# Fitting a nanobody to a core-binding domain

How does a binder grip a surface that mixes oily side chains with long, charged ones? Nonpolar groups favor burial, while charges pay a price for leaving water unless they find a partner. This is the problem posed by a largely helical site on a core-binding (CB) domain-containing protein from Planctomycetia.

Target sequence: MLAESPVHHSSVSDQLDLEILLGMYLQLLRRKGHKRTTLRHRSEQIMIFIHWAAGHSVTGSDQIDAVTLADFRTHLGNKTDRAGYRWNPTMQRRTLNCVSNWLSWMLQDEWLPGTATDALKALR

Starting nanobody sequence: QVQLVESGGGLVQAGGSLRLSCTASGYTSSIFETAWYRQAPGKERELVAAIILFPITDYADSVKGRFTISRDNTKNTVSLQMDSLKPEDTAVYYCNAKTVDGDDPGSSDFWGQGTQVTVSS

In silico complex, binder last:
Amino acid sequence: MLAESPVHHSSVSDQLDLEILLGMYLQLLRRKGHKRTTLRHRSEQIMIFIHWAAGHSVTGSDQIDAVTLADFRTHLGNKTDRAGYRWNPTMQRRTLNCVSNWLSWMLQDEWLPGTATDALKALR
Amino acid sequence: QVQLVESGGGLVQAGGSLRLSCTASGYTSSIFETAWYRQAPGKERELVAAIILFPITDYADSVKGRFTISRDNTKNTVSLQMDSLKPEDTAVYYCNAKTVDGDDPGSSDFWGQGTQVTVSS
């Protein structure tokens, strides 16, 4: 698990913190031989979800449920750039795939509640 | 809307050490990579070290084994410990943060003002 350091109460619940879990996932991918450019891309794409989720008061894996994932997919589908154009569908799919793969890993390692199993299909 | 402030630069003799710090403020929750770059007079800016969410780090070949990048528990401060400094490490060192951009596809870069490191022989 993470190296032990003094943590505040809000940070102790962060043993399930989404950013920490992303770091663990990236380390797994690195051990499997993925290159730095791939790790950077995965980090960027999954941070879109983490940043959005934090704005909706979802910062820990135990807070992810079907409603959260459905809302995220809706968010990406409605997302626009500064010029008012919707995000390219290929970019939306790329983000959804990266997040889905990360969440599937979390489910396998029991970082997600079992109730998230069917909800992951909303991202595919 | 991310602001970066570097500190810790200065003059040091060859073989010495310095520790640079980069403190981020503003919309820091969107940062997915922080890095140190350096630029010597007449040269292009070059990557020195990067951290993609702890503990994934990367280093330029010229500094491996001598420099260590680390992030503190708040994730708002990234440090560069520079040991066994050489005159060729003399440069302005810049902190860079990459963020996800909610307004446009892709990411945005933010830069600090830079801090001078001078290594005398």

All structures and binding effects described here come from computer prediction, not from experiment. Residues are numbered sequentially along each chain, without an antibody numbering scheme. Every edit is in the binder, and each mutant is compared with the template, the best design so far.

## The helical face around Arg40 and Met47

What do F32D, E33W and T57W do to the starting design? Predicted binding is greatly reduced, and the mutant has no reliable placement. In the template's CDR1 loop, Phe32 rests on the target's Glu44 and Met47, while Glu33 forms a salt bridge with its Arg40. Aspartate would bring negative charge near Glu44, and tryptophan cannot replace that bridge. Thr57, in CDR2, only grazes the target's Arg30.

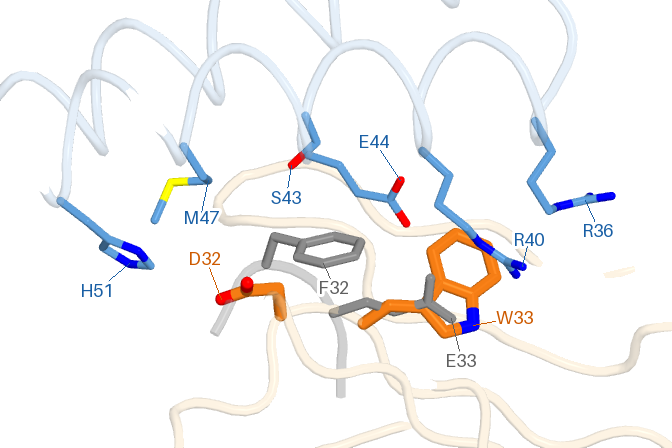
F32D and E33W near the target's Arg40, Glu44 and Met47, with old side chains gray, new ones orange and target residues blue. Only one of the repeated predictions is pictured each time, with dashes for its possible hydrogen bonds; the discussion ignores those that don't recur across predictions.

How about Y27I, E33K and D58W? This mutant is predicted to bind far worse, again without a settled pose. The binder's Tyr27 has no lasting contact, but its Glu33 and Asp58 pair with the target's Arg40 and Arg36. Removing both acids, and putting a positive lysine in place of one, probably leaves those arginines poorly matched.

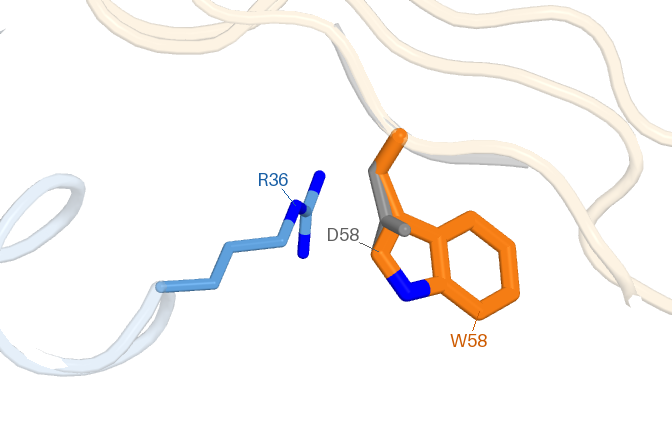
D58W beside the target's Arg36, with the mutant laid onto the template's pose.

What follows from F32Y, L53A, F54S and D103P? The modelled interaction gets stronger, and this mutant becomes the template. Tyr32 keeps the packing on the target's Glu44 and Met47 and adds its Ser43, with a hydrogen bond involving the backbone. Ala53 gives up leucine's close fit against the target's Leu22 and Leu26. Ser54 brushes the target's Gly23, and Pro103 loses a faint loop contact. Tyrosine is a plausible contributor, though no edit is tested alone.

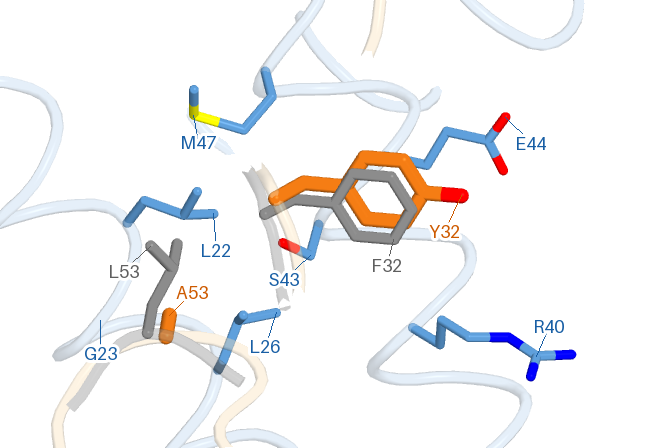
F32Y and L53A with the target's Leu22, Leu26, Ser43, Glu44 and Met47.

Where do Y32R, S54T, T57F and G106V lead? The predicted effect is strongly negative, and no dependable complex emerges. Arginine at 32 trades an aromatic ring on the target's Met47 for a flexible, charged chain. Phe57 may disturb the backbone hydrogen bond that Thr57 makes with the target's Arg30. The binder's Ser54 and Gly106 make only glancing contacts in the template.

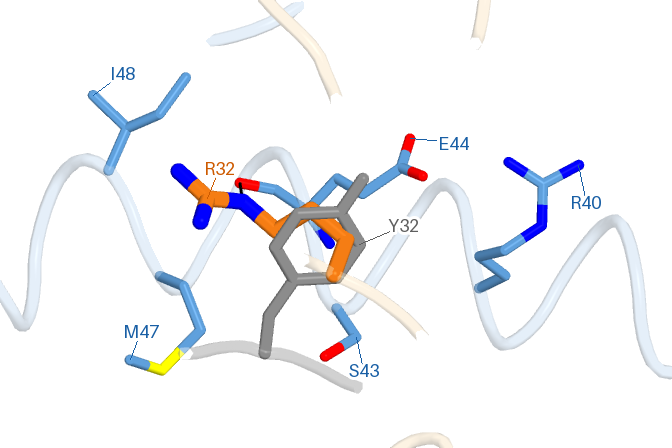
Y32R among the target's Arg40, Ser43, Glu44 and Met47.

And Y32W, E33D, D58S and G106F? The mutant is expected to be a much weaker binder. Trp32 packs on the target's Arg40, Glu44 and Met47 but loses Ser43. Ser58 offers the target's Arg36 a hydrogen bond instead of a salt bridge, and the binder's Lys98 comes near the like-charged Arg40. Asp33 does bridge to Arg40, and Phe106 reaches the target's Glu44, Trp87 and Met91, so new contacts alone do not ensure a predicted gain.

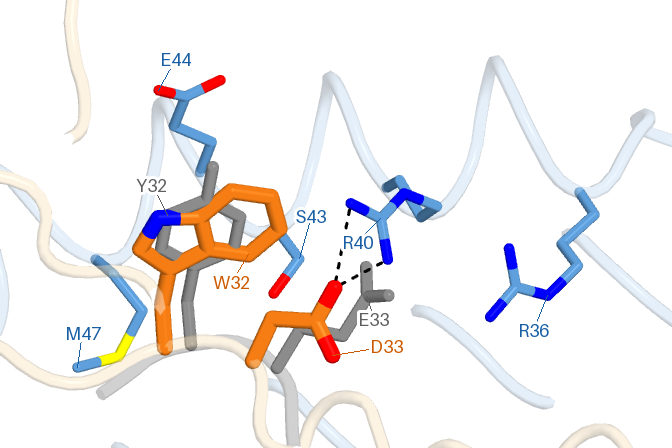
Y32W and E33D near the target's Arg40, Ser43, Glu44 and Met47.

## His51, the CDR2 patch and the Arg82 loop

What is the effect of S30T, I31V and G106P? Predicted binding is reduced. Thr30 still leans on the target's His51, Val31 still skims its Met47, and Pro106 loses only a faint touch on its Arg82. These contacts explain little. Perhaps the binder's CDR3 loop needs glycine's flexibility at 106.

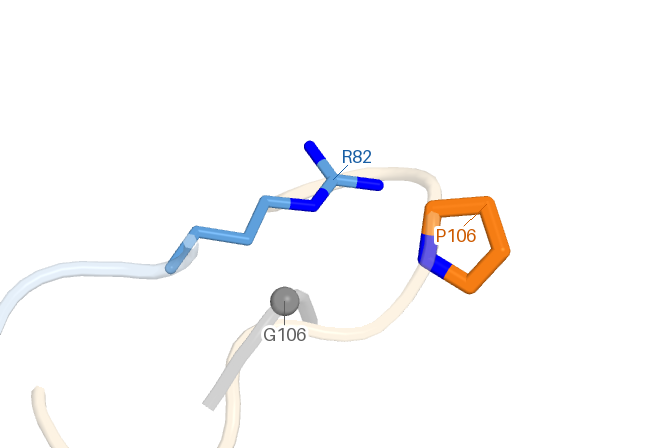
G106P near the target's Arg82, with the template laid onto the mutant's pose.

How do S30Y, I52T and I56V fare? The modelled interaction gets much weaker, leaving the pose uncertain. In the template's CDR2, Ile52 lies against the target's Leu39 and Arg40, and Ile56 against its Leu26, Gln27 and Arg30. Both replacements are smaller and probably cover less of this surface. Tyrosine may also be too bulky for Ser30's place beside the target's His51.

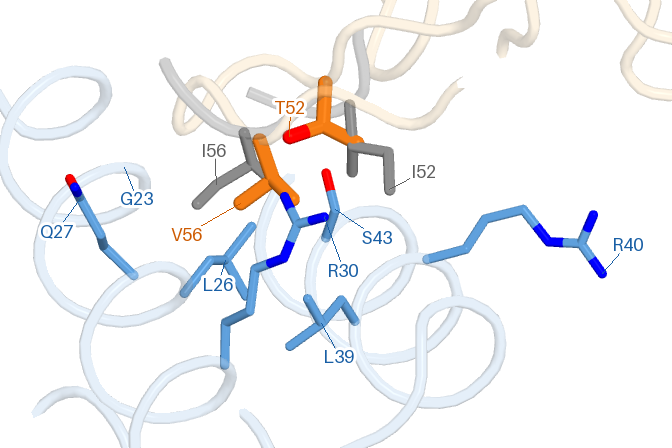
I56V and I52T near the target's Leu26, Arg30, Leu39 and Arg40, with the mutant laid onto the template's pose.

What happens with D58Y, V100Y and P105D? Predicted binding falls sharply, and the mutant finds no convincing position. Tyr58 cannot form a salt bridge with the target's Arg36. The binder's Val100 nestles among the target's Glu44, Met47, Ile48 and His51, where a large ring may not fit. Asp105 replaces a proline that only brushes the target's Asp81 and Arg82.

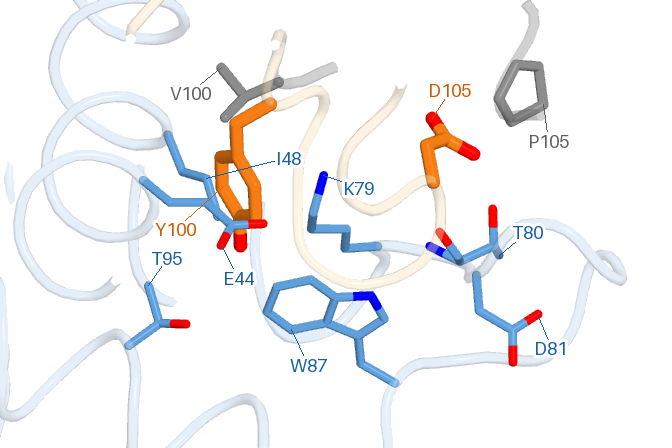
V100Y and P105D near the target's Glu44, Ile48, Asp81 and Trp87, with the mutant laid onto the template's pose.

Do S29H and P105W change the picture? Predicted binding is essentially unchanged, so the template stays. His29 loses serine's hydrogen bond to the target's His51, while Trp105 spreads onto the target's Asp81, Arg86 and Trp87. The loss and gain may cancel, or neither may matter much.

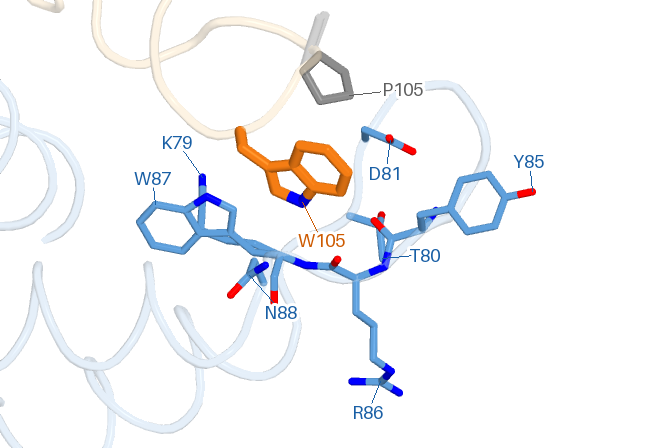
P105W beside the target's Asp81, Arg86 and Trp87, with the template laid onto the mutant's pose.

What about A50L and P55V, both in CDR2? The mutant is predicted to bind better and takes over as the template. Leu50 reaches the target's Arg36, which alanine does not steadily touch. Val55 keeps proline's contact with the target's Gln27 and adds Gly23, while the binder's Ala53 settles against the target's Leu22. Modest nonpolar groups seem to suit both arginine's hydrocarbon stem and the space left by glycine.

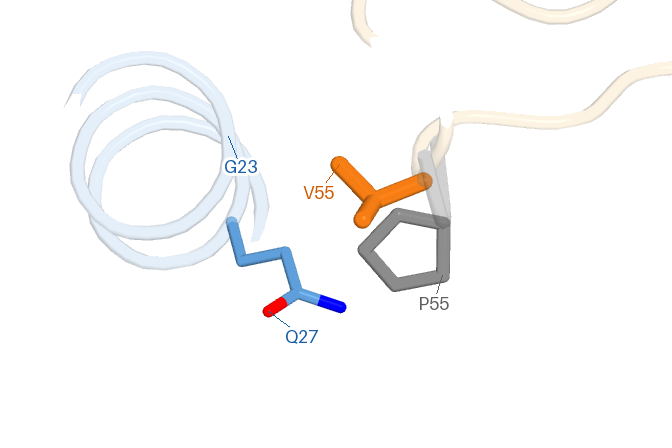
P55V against the target's Gly23 and Gln27.

What comes of Y27L, P103Q and S107D? The predicted effect is positive, and all three edits pass into the template. Neither Leu27 nor Gln103 holds a steady contact, and the backbone hydrogen bond from Pro103 to the target's Arg82 disappears. Asp107 merely grazes Arg82, whereas serine grazed the target's Glu44. Charge attraction might help, but the contacts do not account for the gain.

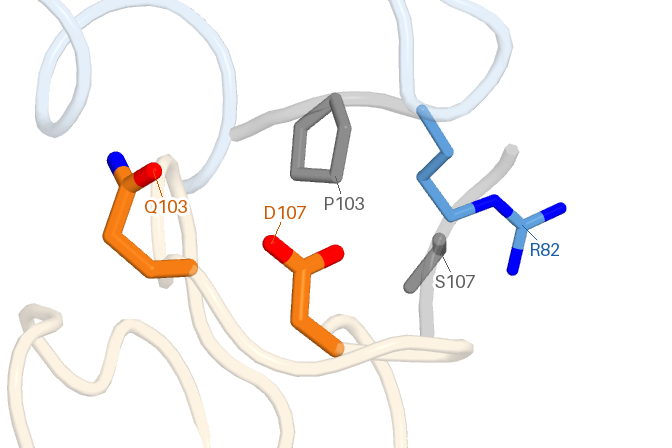
P103Q and S107D near the target's Arg82, with the template laid onto the mutant's pose.

## The surface around Leu39, Ser43 and Ile48

How does the template respond to Y32F and I52T? The mutant is predicted to bind much worse. Phe32 retains the target's Ser43, Glu44 and Met47, but loses the Arg40 packing and the hydrogen bond to Ser43. Thr52 leaves the target's Leu39 and Arg40 and scarcely reaches Ser43. Thinner cover over Arg40 is a likely cause, although the two edits cannot be separated.

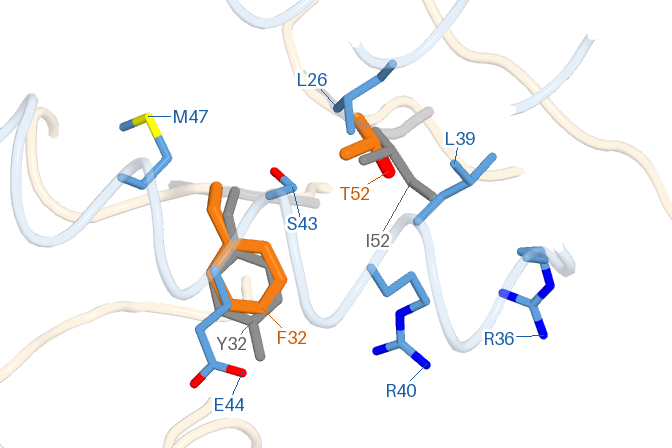
Y32F and I52T with the target's Leu39, Arg40, Ser43, Glu44 and Met47.

What results from S30M, I56E and K98Y? The modelled interaction weakens greatly, and no trustworthy pose remains. Methionine cannot reproduce the hydroxyl of Ser30, which now hydrogen-bonds to the target's His51. Glutamate at 56 could in principle pair with the target's Arg30, but probably suits the neighboring Leu26 and Leu39 poorly. The binder's Lys98 has no steady contact to lose.

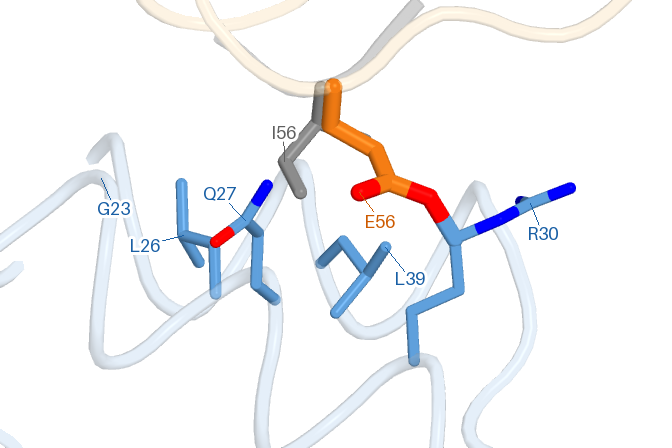
I56E among the target's Leu26, Gln27, Arg30 and Leu39.

And with I56V, V100P and Q103R? A weaker binder is expected. Val56, one carbon shorter, no longer reaches the target's Leu39. Pro100 keeps only Ile48 from valine's pocket on the target, and the binder's Asp58 loses its packing on the target's Arg36. Arg103 gains contact with the target's Asp81, and the binder's Asp101 bridges to its Arg82, apparently without making up for the looser fit on the helices.

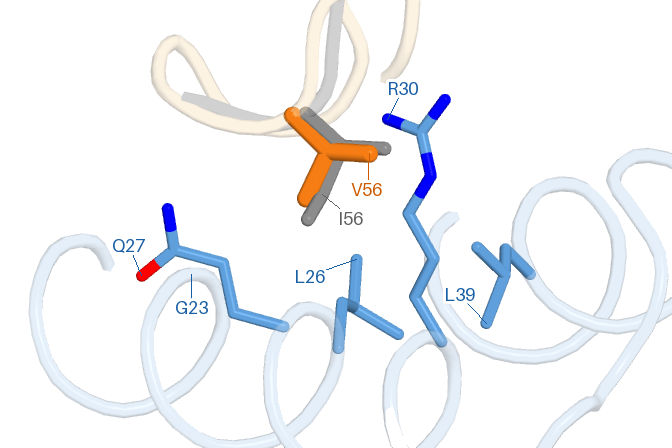
I56V with the target's Leu26, Gln27, Arg30 and Leu39.

What do I52W, A53V, V100L and D107E bring? Predicted binding is heavily reduced. Trp52 shifts from the target's Arg40 toward Ser43 while keeping Leu39, Val53 adds the target's Met47, and Leu100 loses its Glu44. Glu107 forms a salt bridge with the target's Arg82. Meanwhile, the binder's Tyr32 leaves Ser43 and hydrogen-bonds to Glu44, which suggests that the added bulk rearranges the central packing.

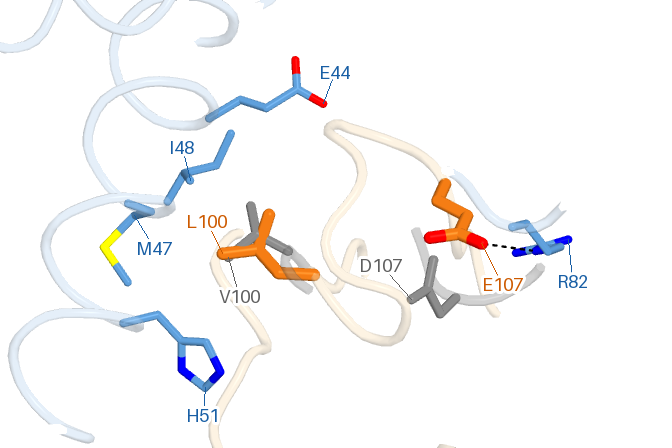
V100L and D107E with the target's Glu44, Met47, Ile48, His51 and Arg82.

## What this target wants

The best design carries Y27L, F32Y, A50L, L53A, F54S, P55V, D103Q and S107D. It is predicted to bind far better than the starting nanobody, with a confidently modelled interface.

Final nanobody sequence: QVQLVESGGGLVQAGGSLRLSCTASGLTSSIYETAWYRQAPGKERELVALIIASVITDYADSVKGRFTISRDNTKNTVSLQMDSLKPEDTAVYYCNAKTVDGQDPGDSDFWGQGTQVTVSS

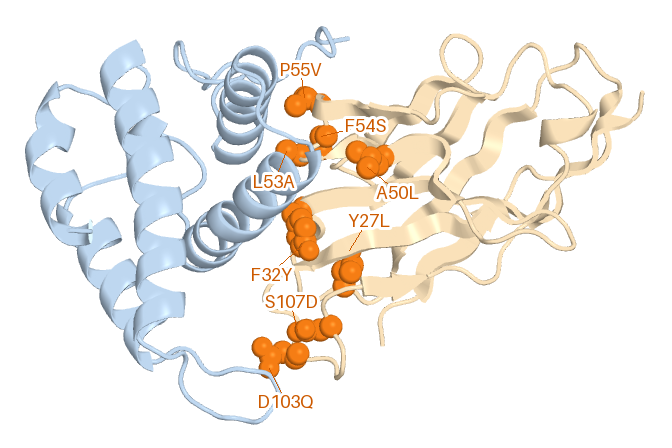
The whole final complex, with the target pale blue, the binder pale orange and side chains that differ from the start as orange spheres.

Because edits come in groups, preferences at single positions are inferences. The predictions favor acidic side chains at binder positions 33 and 58, with glutamate facing the target's Arg40 and aspartate facing its Arg36. They favor Tyr32 across the target's Ser43, Glu44 and Met47, and a small, polar Ser30 beside its His51.

Elsewhere, they favor nonpolar side chains of closely matched size. The binder's Ile52 and Ile56 cover the target's Leu39, Arg40, Leu26 and Arg30, while its Val100 fits by Met47 and Ile48. The binder's Leu50, Ala53 and Val55 complete the CDR2 surface, with Thr57 bonded to the target's Arg30.

The predictions argue against charge at binder positions 32 or 56, removing either arginine-facing acid, resizing 52, 56 or 100, and replacing Gly106. They also disfavor trading a close fit on the helices for extra contacts with the target's Arg82 loop.